# Mutating an antibody Fv against hydrogenase maturation factor HypC

Target, bacterial HypC: MCLAIPGRVLSTVGDDPLTRVARVDFGGIVKEINLAFTPEAEIGDYVLVHVGFAITVIDEAEAARVFEHLERIGEIEAELESGPAS

Starting Fv, numbered sequentially along each chain: VH: EVQLLESGGGLVQPGGSLRLSCAASGFTFSTAYMSWVRQAPGKGLEWVSSILDNVEDTYYADSVKGRFTISRDNSKNTLYLQMNSLRAEDTAVYYCARKSTSGGGRPGGLDVWGQGTTVTVSS VL: QAVLTQPASLSASPGASASLTCTLRSGINVGSYNIYWYQQKPGSPPQYLLRYFSDSVKQQGSGVPSRFSGSKDASANAGILLISGLQSEDEADYYCMIWHNNGYVFGGGTKLTVL

Folding the sequences together gives this model.
């Protein structure tokens, strides 16, 4: 996974900041994410996730901008698949 | 222009039921995390329940668990609280509140509140 | 034992500063929590002031003056709301809140009187 993916915190489990995990929603797909680098992350927060870790807490506007960028990359990828060799 | 308007409060006997509504406008309701918070006469704030943007993700205070059900209808921009088996200690002003979606690069707390609706449980 | 404890009342003079405390019970550590603060005037719903985790991780509510700020006192296991340059309009009830054990918890509130 080369990209940071935005998700939204649904819940957290554990009291120890080093082992605390979150259930994070990635547009309908929920995964367990380590919060060791973002001890402040809490229900309702948006996080950027890389390699199973939340690396930063962001607001809704920044999450939307990151999501829009990922959609543009997907659109470029789709155009490459439909290129002249088809 | 962001607004929350509660309704459905009233006088009810112990053991009775009541359904509160909270009409939302001026923001994207479907992605908002919503809460009910109550305040008994002359007392402090008490959290009651929260619902995430997924209708399956709900949380309840121990004092209401099993008796109250939070729900939402995103097509009507409306939050609900179904209150069953009401007790005298449920007497309070009930507020709906929205979790902040903006504010300087980080999410905030409950940043928009309605004016409240009064529930009186009289024995 | 209450999860959050606030003094019932506090008085301060106009122009001075007020420091409102929100103490977490033993067994939970203020360093691990976002502390949310709310102001409530009589007859009105609460108004959100700010969220504080650390000096680099905090959020001010929309339209809330910068004279309202958050901090923590680790030795007292407490969140702090500092109100500087007190004005008569700051007379209100103040509540702290945290997310703990799958729910929000409010403190009992502090009535601030500006004399």

All structures and binding outcomes here are computed predictions, not measurements.

## Step 1: heavy-chain p.Lys99Thr + p.Gly105Lys

The starting design is the first template, or running best. Its heavy-chain Lys99 rests against target Gly44, and Gly105 hydrogen-bonds to target Asp59, backbone to backbone.

Predicted engagement of the target by this variant wanes sharply. The variant cannot be placed reliably on HypC, so contacts offer no explanation.

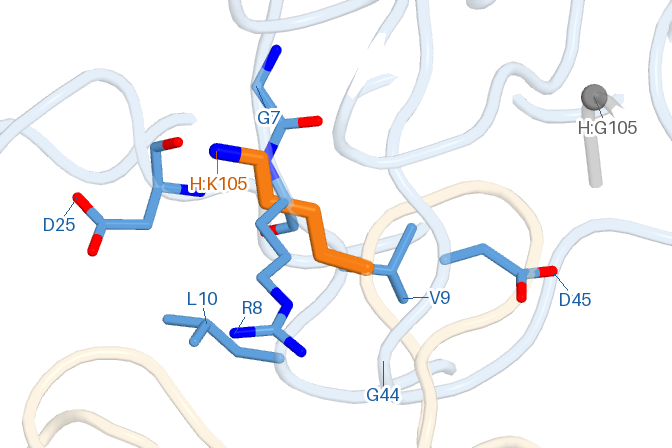
Heavy-chain p.Gly105Lys overlaid on the template's pose, with the old residue gray, the new orange, and target residues including Arg8, Gly44 and Asp45 blue. In every panel, a dashed line is a polar contact in that particular model; the text follows the consensus of the predictions, so the two can differ.

## Step 2: heavy-chain p.Gly105Tyr + light-chain p.Val57His

Heavy-chain Gly105 bonds to the backbone of target Asp59, while light-chain Val57 lies against target Glu40.

These mutations are thought to leave the binder far less able to bind. Its placement is again uncertain. Both steps replace Gly105, suggesting that this loop needs glycine's small size or flexibility, although neither isolates it.

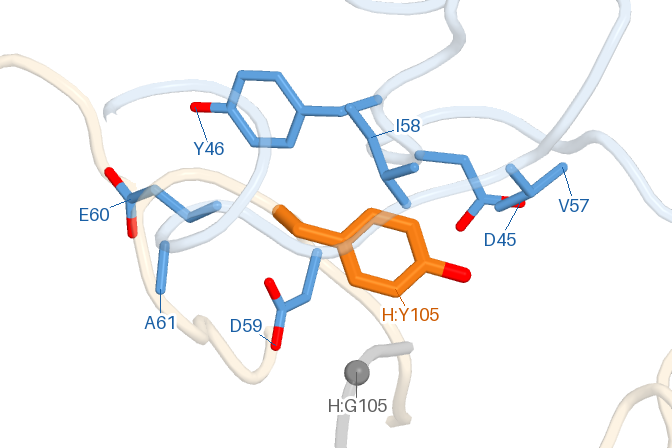
Heavy-chain p.Gly105Tyr overlaid on the template's pose, with target Val57, Asp59 and Glu60.

## Step 3: heavy-chain p.Tyr33His + light-chain p.Arg51Thr

Heavy-chain Tyr33 touches target Arg8, Ile43 and Gly44 and hydrogen-bonds to the Val9 backbone. Light-chain Arg51, a framework residue, forms a salt bridge with target Asp45 and bonds to the Glu40 backbone.

Put simply, the pair is predicted to make the binder stick less tightly. His33 keeps only target Gly44, and Thr51 has no lasting partner. A new salt bridge from heavy-chain Lys99 to target Glu42 apparently cannot offset the shorter side chains.

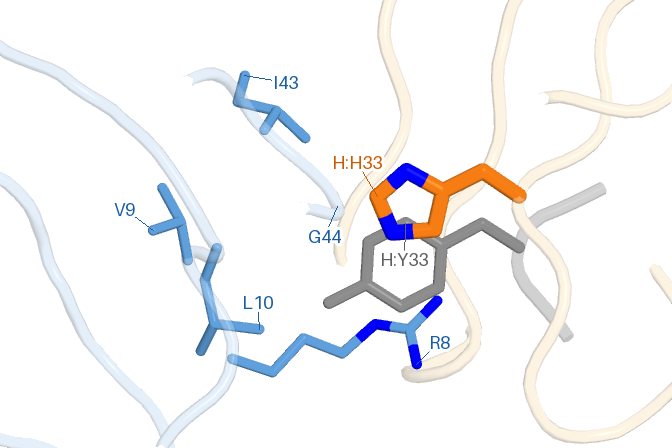
Heavy-chain p.Tyr33His with target Arg8, Val9, Ile43 and Gly44.

## Step 4: heavy-chain p.Gly104Lys + light-chain p.Tyr36Asn

Heavy-chain Gly104 grazes target Asp59. Light-chain Tyr36 leans on target Glu42 and hydrogen-bonds to it.

Modelled engagement persists essentially unchanged, and the template stays. Neither new residue holds the target. However, heavy-chain Lys99 pairs with target Glu42, and light-chain Ser32 bonds to target Asp15 and Arg20, which may compensate.

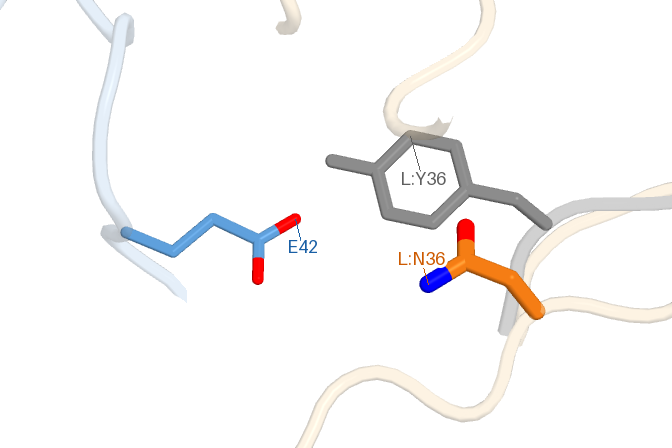
Light-chain p.Tyr36Asn with target Glu42.

## Step 5: heavy-chain p.Asp53Trp + p.Asp57Tyr + light-chain p.Tyr36Lys + p.Phe53Tyr

In CDR-H2, Asp53 pairs with target Arg8 but sits near the like-charged target Asp25, and Asp57 pairs with target Arg23. Light-chain Tyr36 bonds to target Glu42, and Phe53 covers target Pro39 and Glu40.

The variant is thought to be better able to bind, and becomes the template. Heavy-chain Trp53 spreads over target Arg8, Leu10 and Gly44 and hydrogen-bonds to Asp25, while heavy-chain Tyr57 meets target Leu10 and Ser11. Light-chain Lys36 forms a salt bridge with target Glu42, and light-chain Tyr53 preserves the earlier packing. Burying the target's leucine and relieving charge repulsion plausibly outweigh the lost aspartate salt bridges.

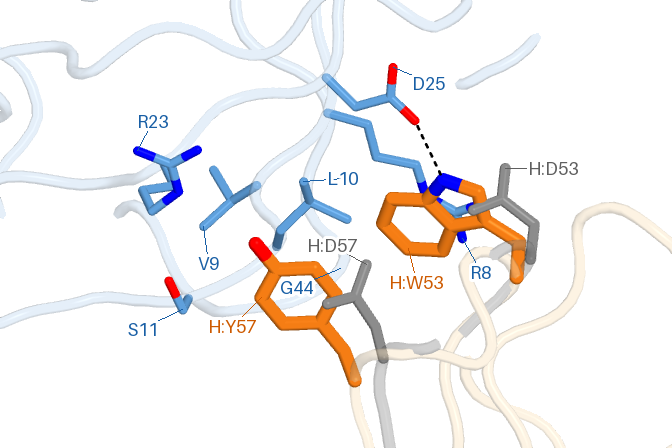
Heavy-chain p.Asp53Trp + p.Asp57Tyr with target Arg8, Leu10, Ser11, Arg23 and Asp25.

## Step 6: heavy-chain p.Arg106Gly + light-chain p.Trp99Gln

Heavy-chain Arg106 now only brushes target Val57 and Asp59. Light-chain Trp99, in CDR-L3, lies across target Glu42 and Ile43.

In short, these mutations are expected to make the binder stick more tightly, and both are carried forward. Gln99 keeps the packing and adds a hydrogen bond to the target Ile43 backbone. Gly106 makes little contact but may free its neighbour Pro107, which now reaches target Glu40.

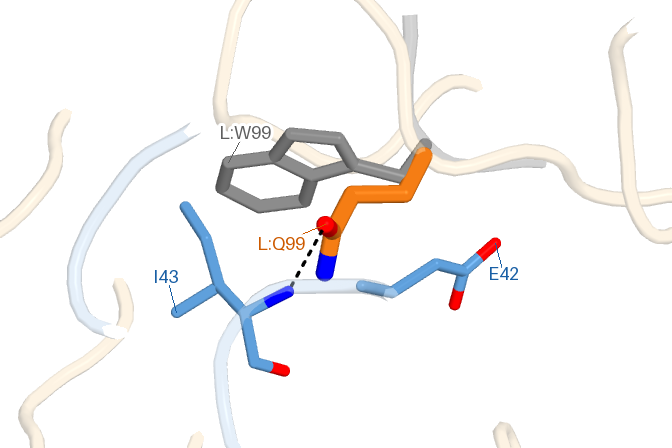
Light-chain p.Trp99Gln with target Glu42 and Ile43.

## Step 7: heavy-chain p.Leu52Ile + p.Thr101Gln + light-chain p.Tyr53Phe + p.Gln99Gly

Heavy-chain Leu52 contacts target Leu10 and Ile43, and Thr101 skims target Asp59 and Glu60. Light-chain Tyr53 covers target Pro39 and Glu40, and Gln99 holds target Glu42 and Ile43.

Computed engagement wanes. Ile52 shifts to target Arg8 and Gly99 scarcely reaches target Glu42, while Gln101 and Phe53 behave like their predecessors. Lost packing around target Ile43 is the likely cost.

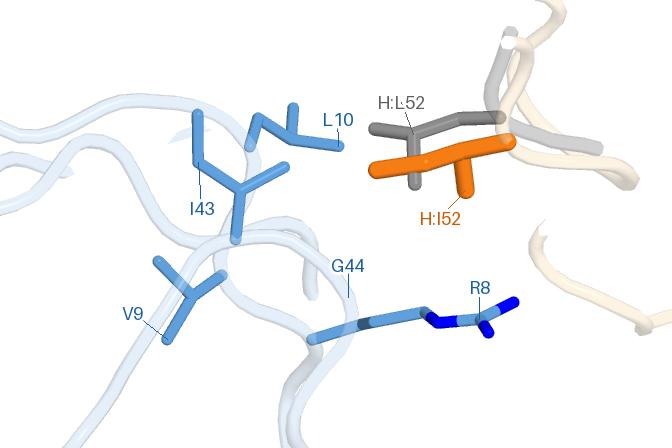
Heavy-chain p.Leu52Ile with target Arg8, Leu10 and Ile43.

## Step 8: heavy-chain p.Tyr33Met + light-chain p.Asn34Arg + p.Tyr53Val + p.Gln99Lys

Heavy-chain Tyr33 touches target Ile43 and Gly44. Light-chain Asn34 hydrogen-bonds to target Glu40 and Glu42, Tyr53 covers target Pro39 and Glu40, and Gln99 bonds to target Ile43.

The combination is thought to leave the binder less able to bind. Arg34 gains salt bridges to target Glu42 and Asp45, and Lys99 trades target Ile43 for Thr12. Met33 loses target Gly44, and Val53 loses target Pro39. Complementary charge seems a poor substitute for close fit here.

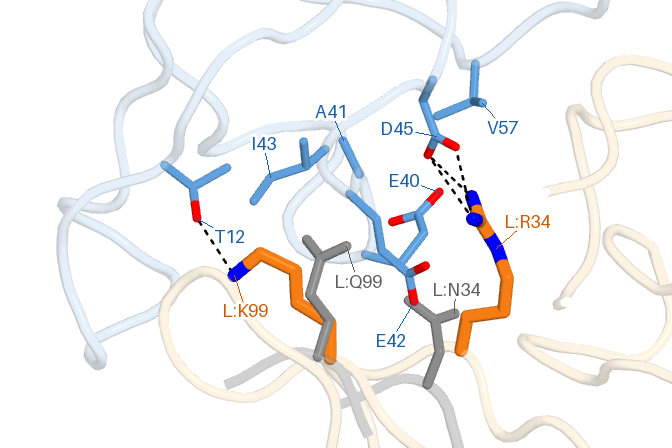
Light-chain p.Asn34Arg + p.Gln99Lys with target Thr12, Glu42, Ile43 and Asp45.

## Step 9: heavy-chain p.Gly106Arg + light-chain p.Gln99Arg

Heavy-chain Gly106 grazes target Asp45 and Val57, while light-chain Gln99 holds target Glu42 and Ile43.

Put simply, the arginines loosen the predicted grip. Arg106 bonds to the target Val57 backbone. Arg99 retains the packing but not the bond to target Ile43, and light-chain Ser32 releases target Asp15 and Pro17. These light-chain losses may outweigh the gains.

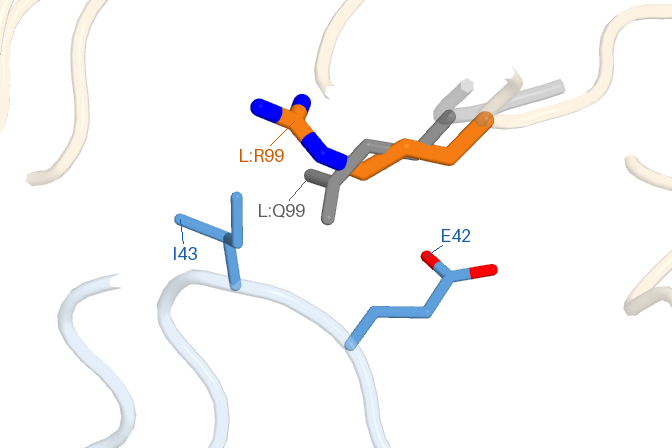
Light-chain p.Gln99Arg with target Glu42 and Ile43.

## Step 10: light-chain p.Lys36Tyr + p.Tyr53Phe

Both mutations restore starting residues. Light-chain Lys36 pairs with target Glu42, and Tyr53 rests on target Pro39 and Glu40.

Predicted engagement remains about the same, so the template is kept. Tyr36 hydrogen-bonds to target Glu42, and Phe53 packs as tyrosine does. This suggests that the gain in step 5 comes mainly from the heavy-chain pair.

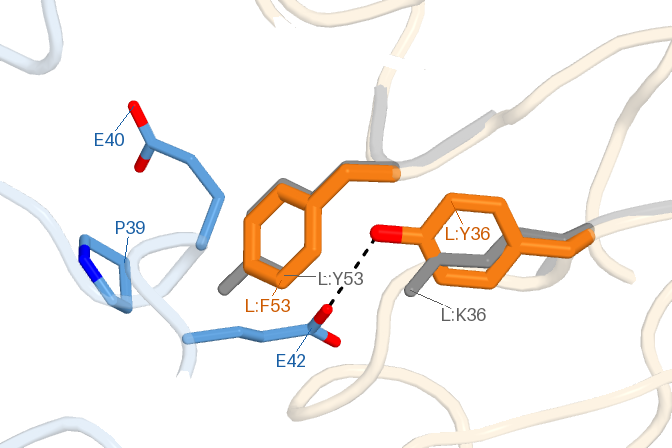
Light-chain p.Lys36Tyr + p.Tyr53Phe with target Pro39, Glu40 and Glu42.

## Step 11: heavy-chain p.Gly106Gln + light-chain p.Ile28Arg + p.Gln99Lys + p.Asn102Leu

Heavy-chain Gly106 skims target Asp45 and Val57, and light-chain Ile28 skims target Asp15. Light-chain Gln99 and Asn102 both touch target Ile43 and bond to the target backbone, at Ile43 and Thr12 respectively.

This variant is thought to be much less able to bind. Gln106 and Arg28 stay peripheral. Lys99 and Leu102 still touch target Ile43 but lose the backbone bonds, which suggests that the CDR-L3 amides supply more than bulk.

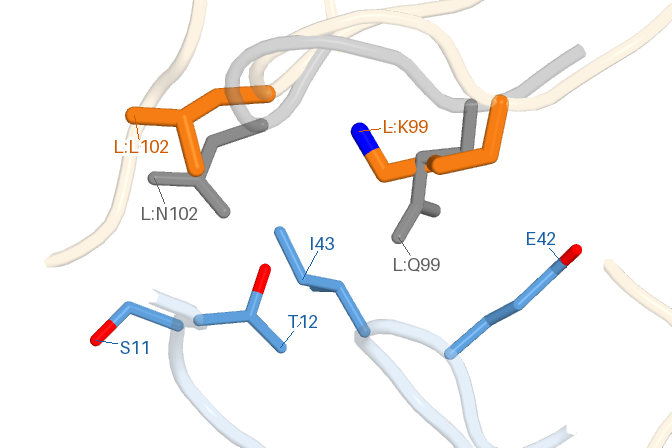
Light-chain p.Gln99Lys + p.Asn102Leu with target Ser11, Thr12, Glu42 and Ile43.

## Step 12: heavy-chain p.Tyr33Trp + p.Leu52Asp + p.Pro107Ser + light-chain p.Ser32Ala

Heavy-chain Tyr33 contacts target Ile43 and Gly44, Leu52 meets target Leu10 and Ile43, and Pro107 lies against target Glu40, Glu42 and Asp45. Light-chain Ser32 holds the target loop at Asp15, Pro17 and Arg20.

In brief, the set is expected to make the binder stick less tightly. Trp33 preserves the packing, and Ser107 hydrogen-bonds to target Asp45, but Asp52 and Ala32 nearly disengage. A carboxylate probably suits the hydrophobic patch poorly, and alanine lacks serine's hydrogen-bonding hydroxyl.

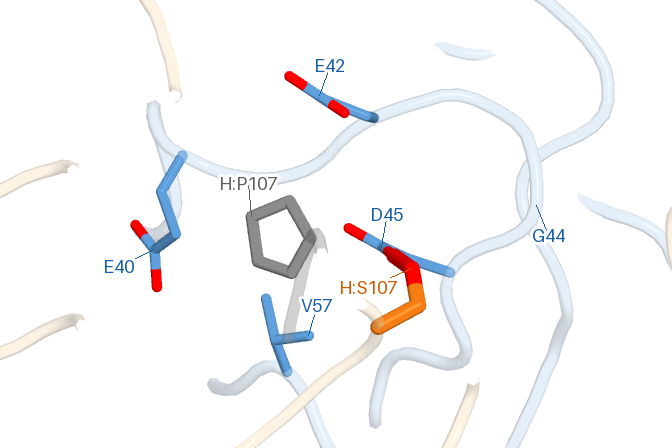
Heavy-chain p.Pro107Ser with target Glu40, Glu42 and Asp45.

## Step 13: heavy-chain p.Val55Asp + p.Lys99Trp

Heavy-chain Val55 has no regular target partner. Lys99, in CDR-H3, forms salt bridges with target Glu42 and Asp45 and touches Gly44.

Modelled engagement intensifies, and this variant becomes the template. Neither Asp55 nor Trp99 contacts HypC consistently, so the contacts do not explain the gain. An effect on loop shape is possible.

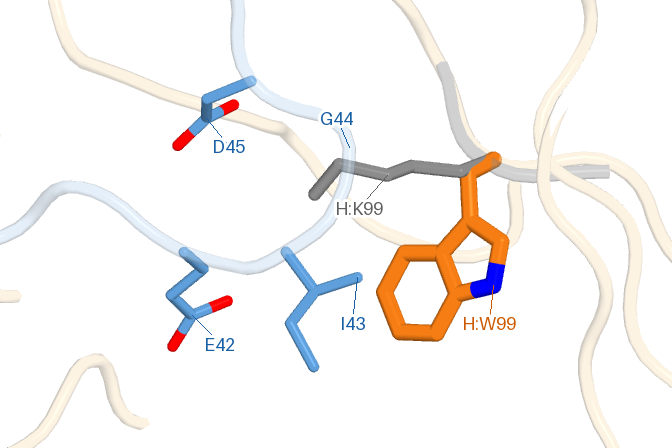
Heavy-chain p.Lys99Trp with target Glu42, Gly44 and Asp45.

## Step 14: heavy-chain p.Gly104Trp + light-chain p.Gln99Asn

In this template, heavy-chain Gly104 brushes target Val57, and light-chain Gln99 lies against target Glu42 and Ile43 without its earlier hydrogen bond.

The pair is thought to leave the binder far less able to bind. Trp104 finds no stable partner, and the shorter Asn99 misses target Ile43. Heavy-chain Thr31, Tyr33 and Leu52 also lose contacts with target Arg8, Ile43 and Leu10 respectively, suggesting a wider shift that either mutation could cause.

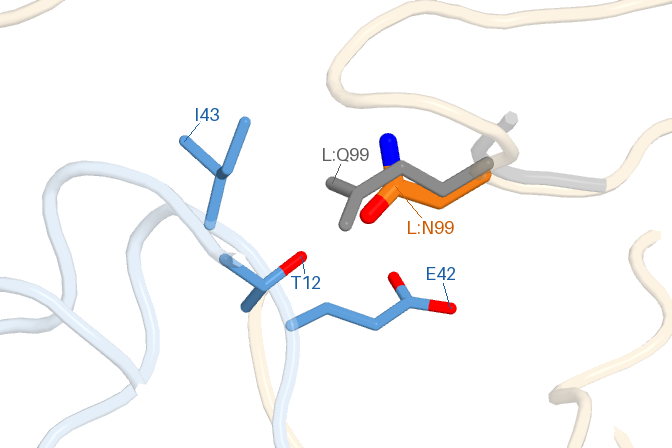
Light-chain p.Gln99Asn with target Thr12, Glu42 and Ile43.

## Step 15: heavy-chain p.Tyr33Ser + p.Gly104Met

Heavy-chain Tyr33 rests on target Ile43, and Gly104 lightly touches target Val57.

Put simply, the binder is predicted to stick less tightly. Ser33 hydrogen-bonds to target Arg8 but leaves Ile43, while Met104 makes no sustained contact. The polar bond probably does not repay the loss of the ring's packing.

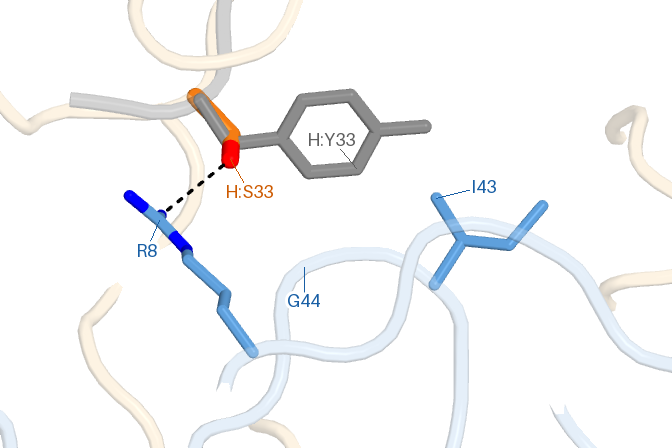
Heavy-chain p.Tyr33Ser with target Arg8, Ile43 and Gly44.

## Step 16: heavy-chain p.Thr31His + light-chain p.Tyr53Asn

Heavy-chain Thr31 hydrogen-bonds to target Glu60 and, through its own backbone, to target Arg8. Light-chain Tyr53 covers target Pro39 and Glu40.

Computed engagement wanes steeply. His31 keeps those bonds and adds packing against target Glu60. Asn53 only grazes target Glu40, and light-chain Ser32 loses its bond to target Arg20. Removing the aromatic ring from the target's proline is the likelier cause, though it is not isolated.

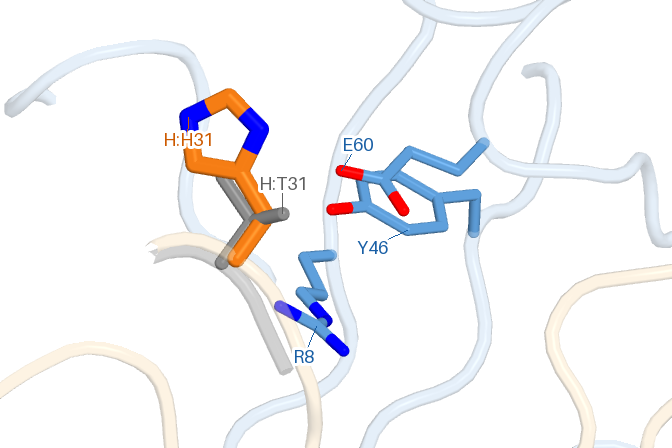
Heavy-chain p.Thr31His with target Arg8, Tyr46 and Glu60.

## What HypC wants from a binder

The best design is the template from step 13, predicted to bind far better than the start. It carries heavy-chain p.Asp53Trp + p.Val55Asp + p.Asp57Tyr + p.Lys99Trp + p.Arg106Gly and light-chain p.Tyr36Lys + p.Phe53Tyr + p.Trp99Gln.

Final sequence: VH: EVQLLESGGGLVQPGGSLRLSCAASGFTFSTAYMSWVRQAPGKGLEWVSSILWNDEYTYYADSVKGRFTISRDNSKNTLYLQMNSLRAEDTAVYYCARWSTSGGGGPGGLDVWGQGTTVTVSS VL: QAVLTQPASLSASPGASASLTCTLRSGINVGSYNIKWYQQKPGSPPQYLLRYYSDSVKQQGSGVPSRFSGSKDASANAGILLISGLQSEDEADYYCMIQHNNGYVFGGGTKLTVL

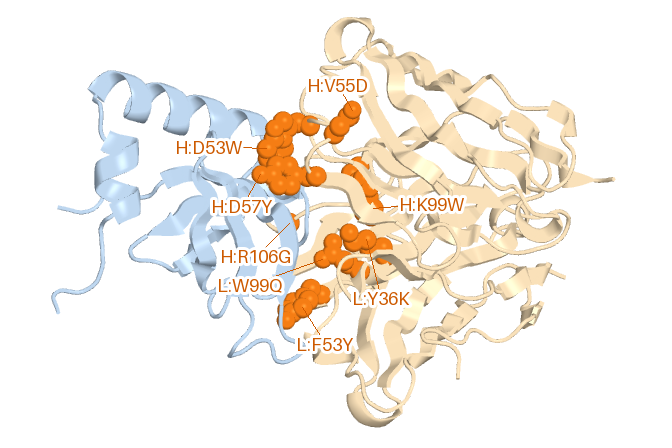
The final complex, with HypC pale blue, the binder pale orange, and side chains that differ from the start as orange spheres.

Because every step combines mutations, preferences at single positions are inferences. The predictions favor hydrophobic cover over target Leu10 and Ile43, supplied by heavy-chain Leu52 and aromatic residues at 33, 53, 57 and 59. Beside these they favor amides, light-chain Gln99 and Asn102, with light-chain Ser32 bonding to the target's Asp15 loop.

On the acidic side, the predictions favor an aromatic ring at light-chain 53 over target Pro39 and Glu40. Target Glu42 is served by hydrogen-bond donors: light-chain Asn34 and either lysine or tyrosine at 36. In the heavy chain, the favored design has glycines at 104 to 106, Pro107, and the unexplained pairing of Asp55 with Trp99.

The predictions disfavor acidic residues facing target Leu10, large side chains at heavy-chain 105, and trading packing against target Ile43 or Pro39 for extra salt bridges or hydrogen bonds.